Student: The target is a helix-turn-helix transcriptional regulator from Bacteroidota, with this sequence: MPVMLSAVVEAKKEELGVTQKGLASILGIGAPKLSQILNGKRDPDVGFLKSLHQKLGIDGNFILEKV

The starting nanobody, numbered sequentially along its chain, is: QVQLVESGGGSVQAGGSLRLSCAASGNIFSRSILGWFRQAPGKEREGVAALLSSSGRAYYADSVKGRFTVSLDNAKNTVYLQMNSLKPEDTALYYCAAERLERNSSGRYGPSTSYWGQGTQVTVSA

A model of the two together, with the target as the first chain:
Amino acid sequence: MPVMLSAVVEAKKEELGVTQKGLASILGIGAPKLSQILNGKRDPDVGFLKSLHQKLGIDGNFILEKV
Amino acid sequence: QVQLVESGGGSVQAGGSLRLSCAASGNIFSRSILGWFRQAPGKEREGVAALLSSSGRAYYADSVKGRFTVSLDNAKNTVYLQMNSLKPEDTALYYCAAERLERNSSGRYGPSTSYWGQGTQVTVSA
Repeated sequence: MPVMLSAVVEAKKEELGVTQKGLASILGIGAPKLSQILNGKRDPDVGFLKSLHQKLGIDGNFILEKV
Repeated sequence: QVQLVESGGGSVQAGGSLRLSCAASGNIFSRSILGWFRQAPGKEREGVAALLSSSGRAYYADSVKGRFTVSLDNAKNTVYLQMNSLKPEDTALYYCAAERLERNSSGRYGPSTSYWGQGTQVTVSA
């Protein structure tokens, strides 16, 4: 499980008062895709990282686990 | 202007303990996600531990669960990583980072809301 991304998702769900499905909608992706990324079954793609930054203000470097 | 300064790294034998500190020069931890990362030579950087300062909820990589503990002393603007039962595979450069959850004065999120330390080396001998 991606540690930083999990923390980000929980923090933003609390801040915005939304479910994980609601957060997926804000990010413009399906709830299954978000779940797979959070489970480590799918890697974040560029579109996901752009949505995190544009919609939620999260620096992609903070959640990426490679350099 | 806020900077993160890490300390407490060093060399230790397997089974030993170290406590890393990450001090902020300003009050940035009260509404932040606080993270510890590590990177060993030739490997990808990985997230080790995270702490939501608002709730106190902590997250750990499976490889460190039960051995590492992240904590915050908000009054001292310092986050800690207590590392027990250290193994040679824990050898890495350890980074502290913070991601602010609040928008800046222009109402935007961006790289200016992320803070990174310089890294402190932890070396664990067999």

Tutor: All structures and binding outcomes here are predictions, with no measurement behind them.

Student: The first step is Y109->W in CDR3. The tyrosine hydrogen-bonds to target K12 and E15 and rests on L56 and G57. Is the variant a poorer binder than the parent sequence?

Tutor: Yes, it is predicted to be poorer. Tryptophan lies against target K12 and E15 but loses the hydrogen bonds and the contact with L56 and G57. In this pose, tyrosine's polar tip probably matters more than a larger ring.

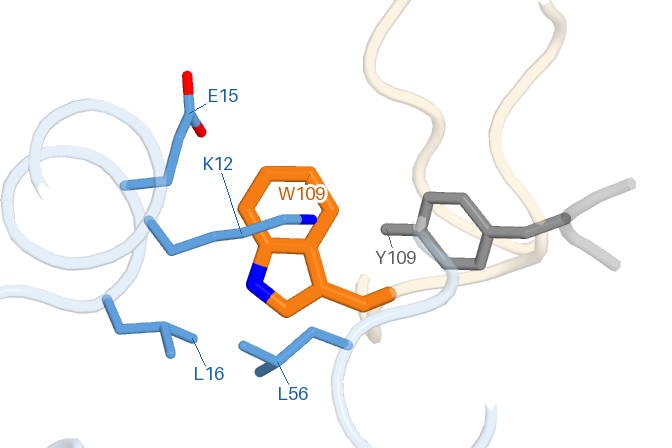
Y109->W near target K12, E15, L16 and L56, with the old side chain gray, the new one orange and target residues blue. Only one of the repeated predictions is pictured each time, with dashes for its possible hydrogen bonds; the text follows the consensus of the predictions, so the two can differ.

Student: A50 in CDR2 touches target M4. After A50->L, does the binder attach better?

Tutor: No, it is expected to attach much less well. No reliable pose emerges, perhaps because leucine needs more room than there is beside target M4.

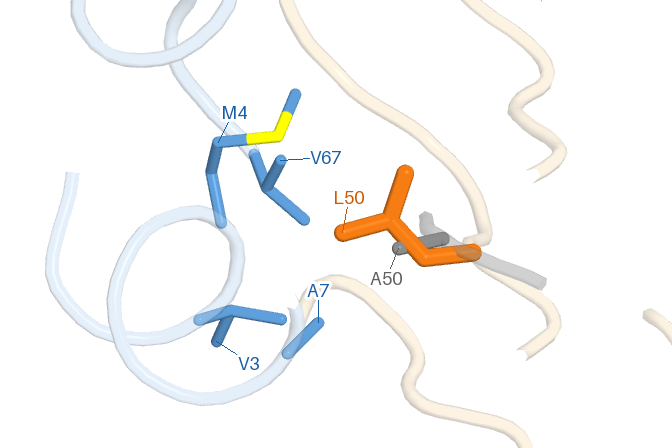
A50->L with target V3, M4, A7 and V67.

Student: S114 in CDR3 contacts and hydrogen-bonds to target D59. What happens to binding with S114->F?

Tutor: It is predicted to go down. Phenylalanine meets target D59 and F62 but cannot keep the hydrogen bond, and binder Y109 leaves target L56 and G57. A small hydroxyl seems a better neighbor for the acid.

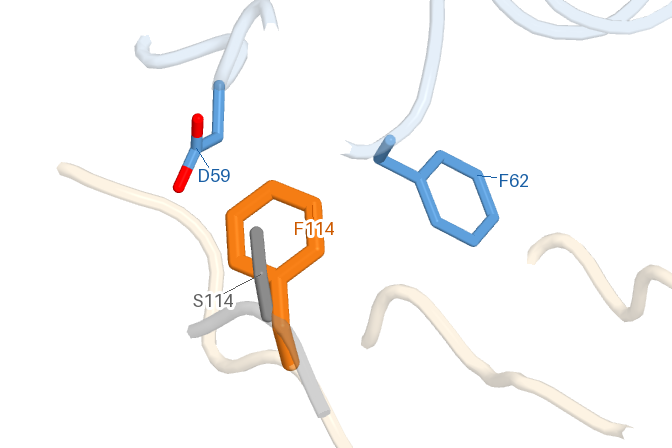
S114->F beside target D59 and F62.

Student: Y109->F removes just the hydroxyl from the tyrosine that bonds to target K12 and E15. Is this a poorer binder?

Tutor: Yes, poorer in the prediction. The ring packs against target K12, E15, L16 and L56 without those bonds, and framework R45 loses its own bonds to the target backbone. This again suggests the hydroxyl helps hold this pose.

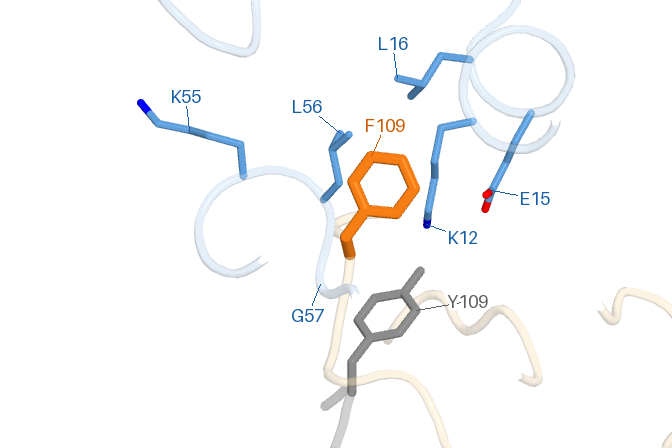
Y109->F among target K12, E15, L16, K55, L56 and G57.

Student: I33 in CDR1 sits against target A7, V8, A11 and F62. Does I33->L make the binder attach better?

Tutor: No, predicted attachment is weaker, and the placement becomes uncertain. Leucine is just as hydrophobic but branches farther from the backbone, so this patch may be selective about shape.

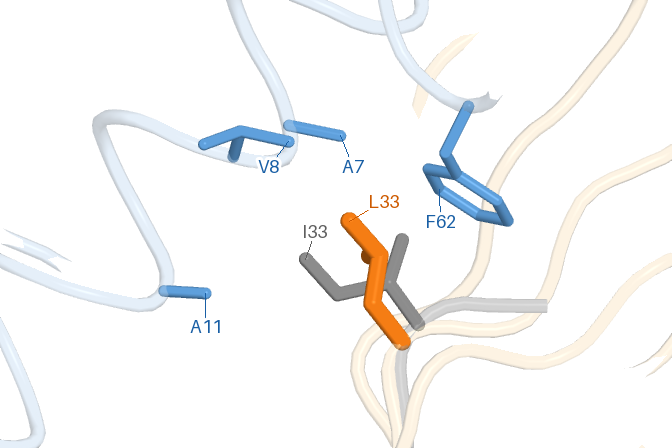
I33->L facing target A7, V8, A11 and F62.

Student: What happens to binding with S114->P, replacing the serine that bonds to target D59?

Tutor: It likely goes down, with no dependable complex predicted. Proline has no hydroxyl to offer the acid and may also distort the end of CDR3.

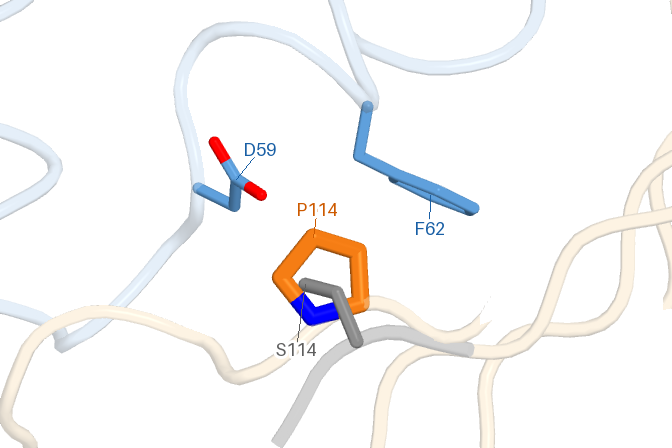
S114->P laid onto the earlier pose, near target D59 and F62.

Student: Y59 in CDR2 lies along target S6, A7 and E10. Is the Y59->F variant a poorer binder?

Tutor: No, it is a better binder by prediction, and it becomes the parent sequence. Phenylalanine covers the same residues, so the contacts do not explain the gain. Possibly the hydroxyl, which made no bond to the target, was costly to strip of water.

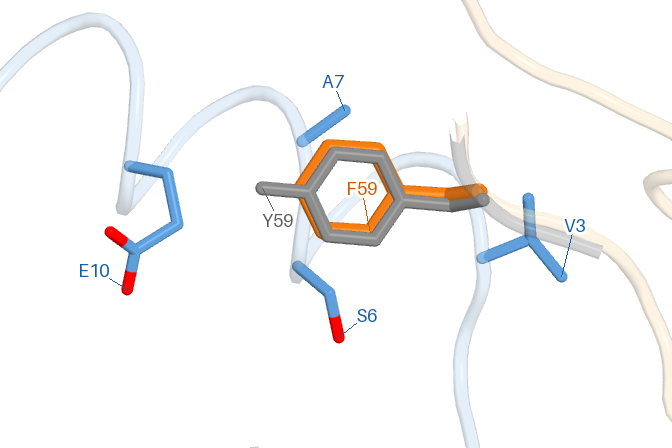
Y59->F alongside target V3, S6, A7 and E10.

Student: E99 in CDR3 touches target I58 and F62 and bonds to the backbone of D59. After E99->D, does the binder attach better?

Tutor: No, it is modelled as attaching less well. The pose shifts, and aspartate keeps target F62 while forming a salt bridge with K66. However, binder R57 and R103 come close to target K13 and K12, respectively, and binder I33 and F37 lose target F62. Repulsion and lost packing may outweigh the bridge here.

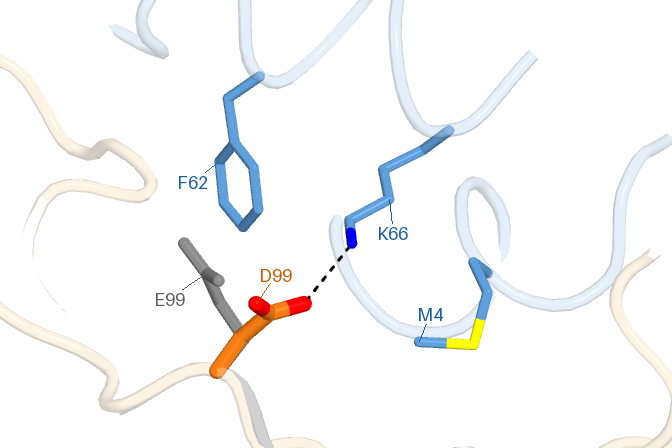
E99->D with target M4, F62 and K66.

Student: The next step is F59->R/S114->T. The ring lies on target S6, A7 and E10, and the serine bonds to target D59. What happens to binding?

Tutor: Predicted binding falls sharply, and no convincing pose remains. Arginine gives up the flat ring and threonine adds a branch, but the effects of the two cannot be separated.

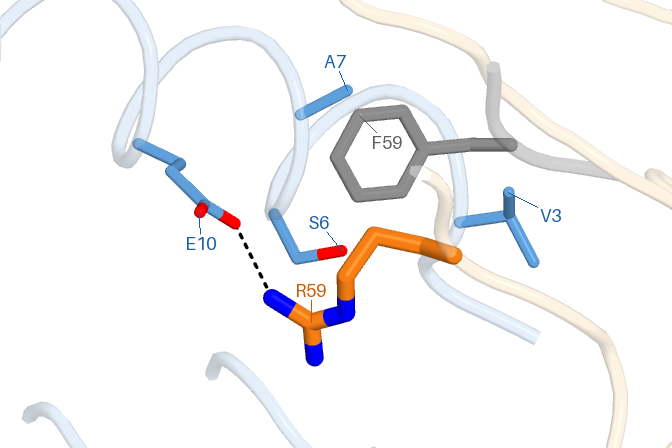
F59->R near target V3, S6, A7 and E10.

Student: In CDR3, L101 only grazes target A11, K12, E15 and I58, while Y109 bonds to target E15 and rests on it, L56 and G57. Is L101->Y/Y109->E a poorer binder?

Tutor: Yes, it is computed to be poorer. The new Y101 packs on target A11 and E15. The new E109 forms a salt bridge with target K12 but also sits near the acidic E15, which may cancel the benefit. Either mutation could be responsible.

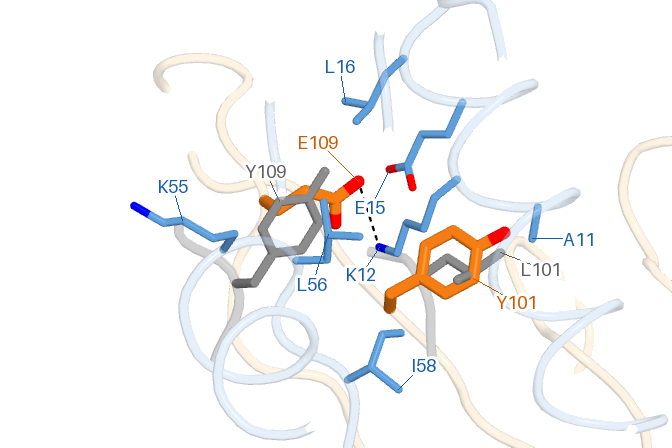
L101->Y/Y109->E among target A11, K12, E15, L16, K55, L56 and I58.

Student: With F59 in the parent sequence, I33 still contacts target A7, V8, A11 and F62. Does I33->L improve attachment in this setting?

Tutor: No, it is again predicted to weaken it. Leucine keeps target A7, V8 and F62 but loses A11, consistent with a less snug fit.

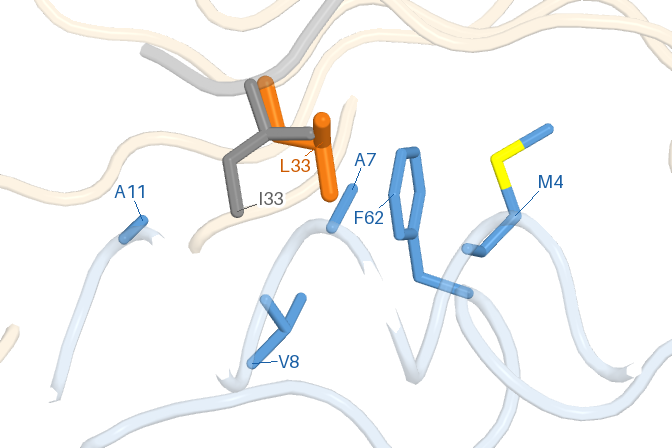
I33->L with target M4, A7, V8, A11 and F62.

Student: A50 touches target M4, and L101 brushes target A11, K12, E15 and I58. What happens to binding with A50->D/L101->F?

Tutor: It is expected to drop steeply, and the binder has no trustworthy placement. Burying an acid against methionine is a plausible cause, though the phenylalanine may contribute too.

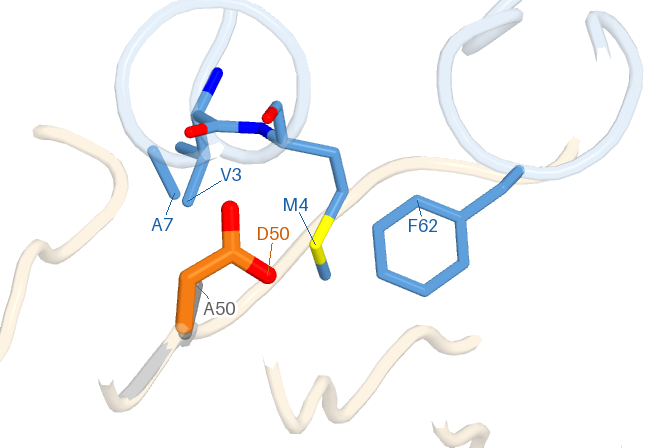
A50->D laid onto the earlier pose, near target V3, M4, A7 and F62.

Student: G110 in CDR3 makes only faint contact with target G57. Is G110->S a poorer binder?

Tutor: No, it is predicted to be about equivalent, so the parent sequence stays. Serine just skims target K12 and G57. The pose shifts, bringing binder I33 onto target M4 and binder A50 and F59 onto target V3, while I33 loses target A11 and F62. The gains and losses seem to balance.

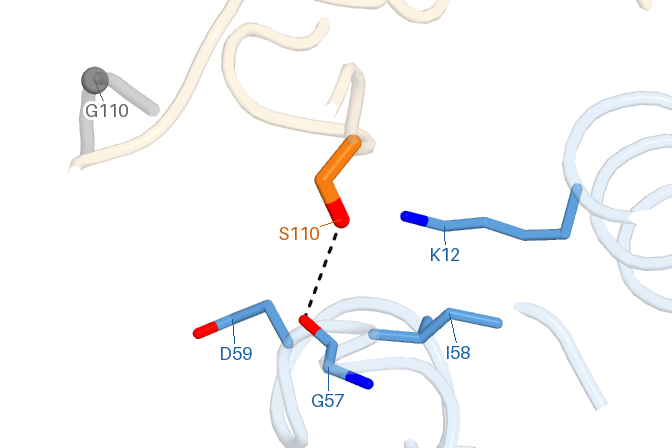
G110->S near target K12, G57, I58 and D59.

Student: E99->D/G110->S combines two earlier mutations. The glutamate contacts target I58, F62 and the D59 backbone, and the glycine grazes target G57. Does the binder attach better?

Tutor: Yes, it is predicted to attach better, and the pair joins the parent sequence. In a shifted pose, binder D99 touches target F62 and forms a salt bridge with K66, while binder S110 hydrogen-bonds to target K12. Binder I33 gains target M4 but loses A11 and F62, and binder F37 trades target F62 for K66. Neither mutation helps alone, so they appear to cooperate, perhaps by securing the new pose at separate points.

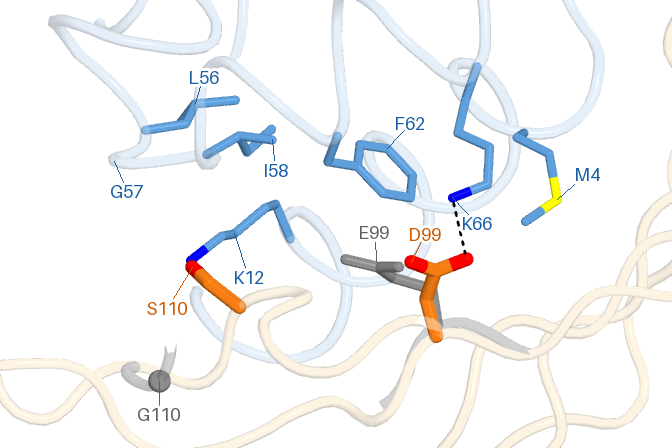
E99->D/G110->S with target M4, K12, L56, G57, I58, F62 and K66.

Student: I33 now rests on target M4, A7 and V8. What happens to binding with I33->L here?

Tutor: The prediction is a large decrease. Leucine keeps target A7 and V8 but swaps M4 for F62. The pose moves, and binder F37 and A50 lose target K66 and V3, respectively. Isoleucine's shape seems to matter in both arrangements.

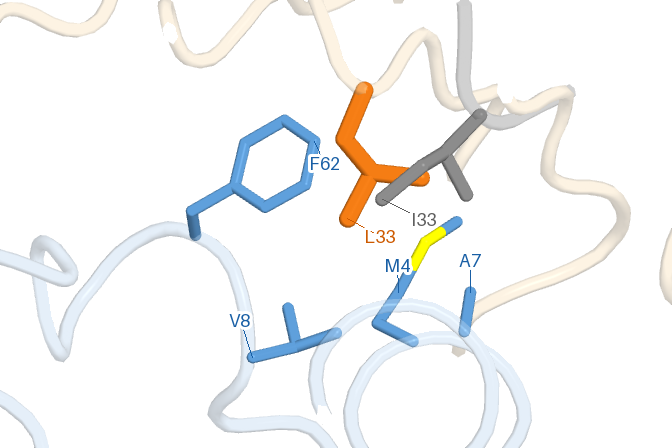
I33->L against target M4, A7, V8 and F62.

Student: Y109 now packs on target E15 and uses its own backbone to bond to target K12 and E15. Is Y109->L a poorer binder?

Tutor: No, it is predicted to be better, and it is kept. Leucine preserves those backbone bonds and the packing. Binder R103 gains a salt bridge with target E15, binder I33 regains target F62, and binder S110 trades its bond to target K12 for one to the D59 backbone. Tyrosine's hydroxyl has no bond to the target in this pose, so a smaller side chain may let the loop settle more closely.

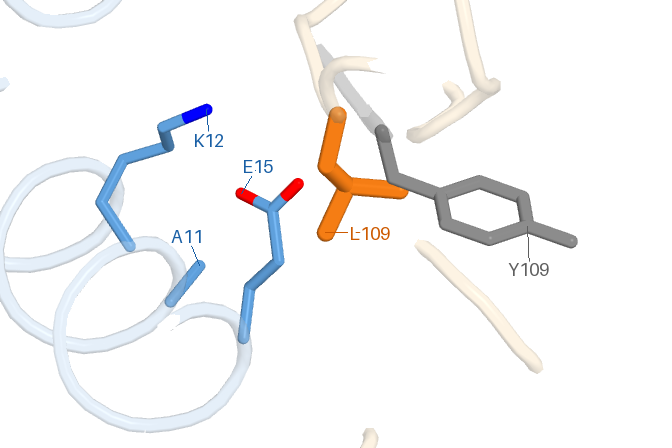
Y109->L beside target A11, K12 and E15.

Student: Which design is best overall?

Tutor: The one carrying Y59->F/E99->D/Y109->L/G110->S, which has a confidently modelled interface and is predicted to bind far better than the start: QVQLVESGGGSVQAGGSLRLSCAASGNIFSRSILGWFRQAPGKEREGVAALLSSSGRAFYADSVKGRFTVSLDNAKNTVYLQMNSLKPEDTALYYCAADRLERNSSGRLSPSTSYWGQGTQVTVSA

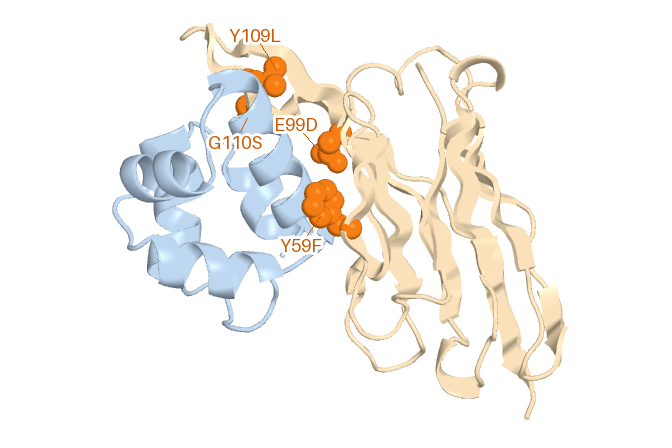
The final complex, with the target pale blue, the binder pale orange and side chains that differ from the start as orange spheres.

Student: What does this target want from a binder?

Tutor: The predictions favor close hydrophobic packing on target V3, M4, A7, V8 and F62. On the binder, that means isoleucine at 33, a small alanine at 50 and phenylalanine at 59, supported by F37 and P111.

Around that patch, they favor matched polar partners. Binder R57 pairs with target E10, R103 with target E15 and D99 with target K66, while binder S54 and S55 bond to target E14. Binder D99 helps only in company with S110, which ends up bonding to the backbone of target G57 and D59. Serine also suits binder position 114, where it finally bonds to target K66. Binder position 109 depends on the pose, favoring tyrosine while its side chain bonds to the target and leucine once the backbone takes over.

The predictions argue against leucine at binder position 33, bulk at 50, phenylalanine or proline at 114 and, more tentatively, a buried acid near target M4 or like charges facing each other.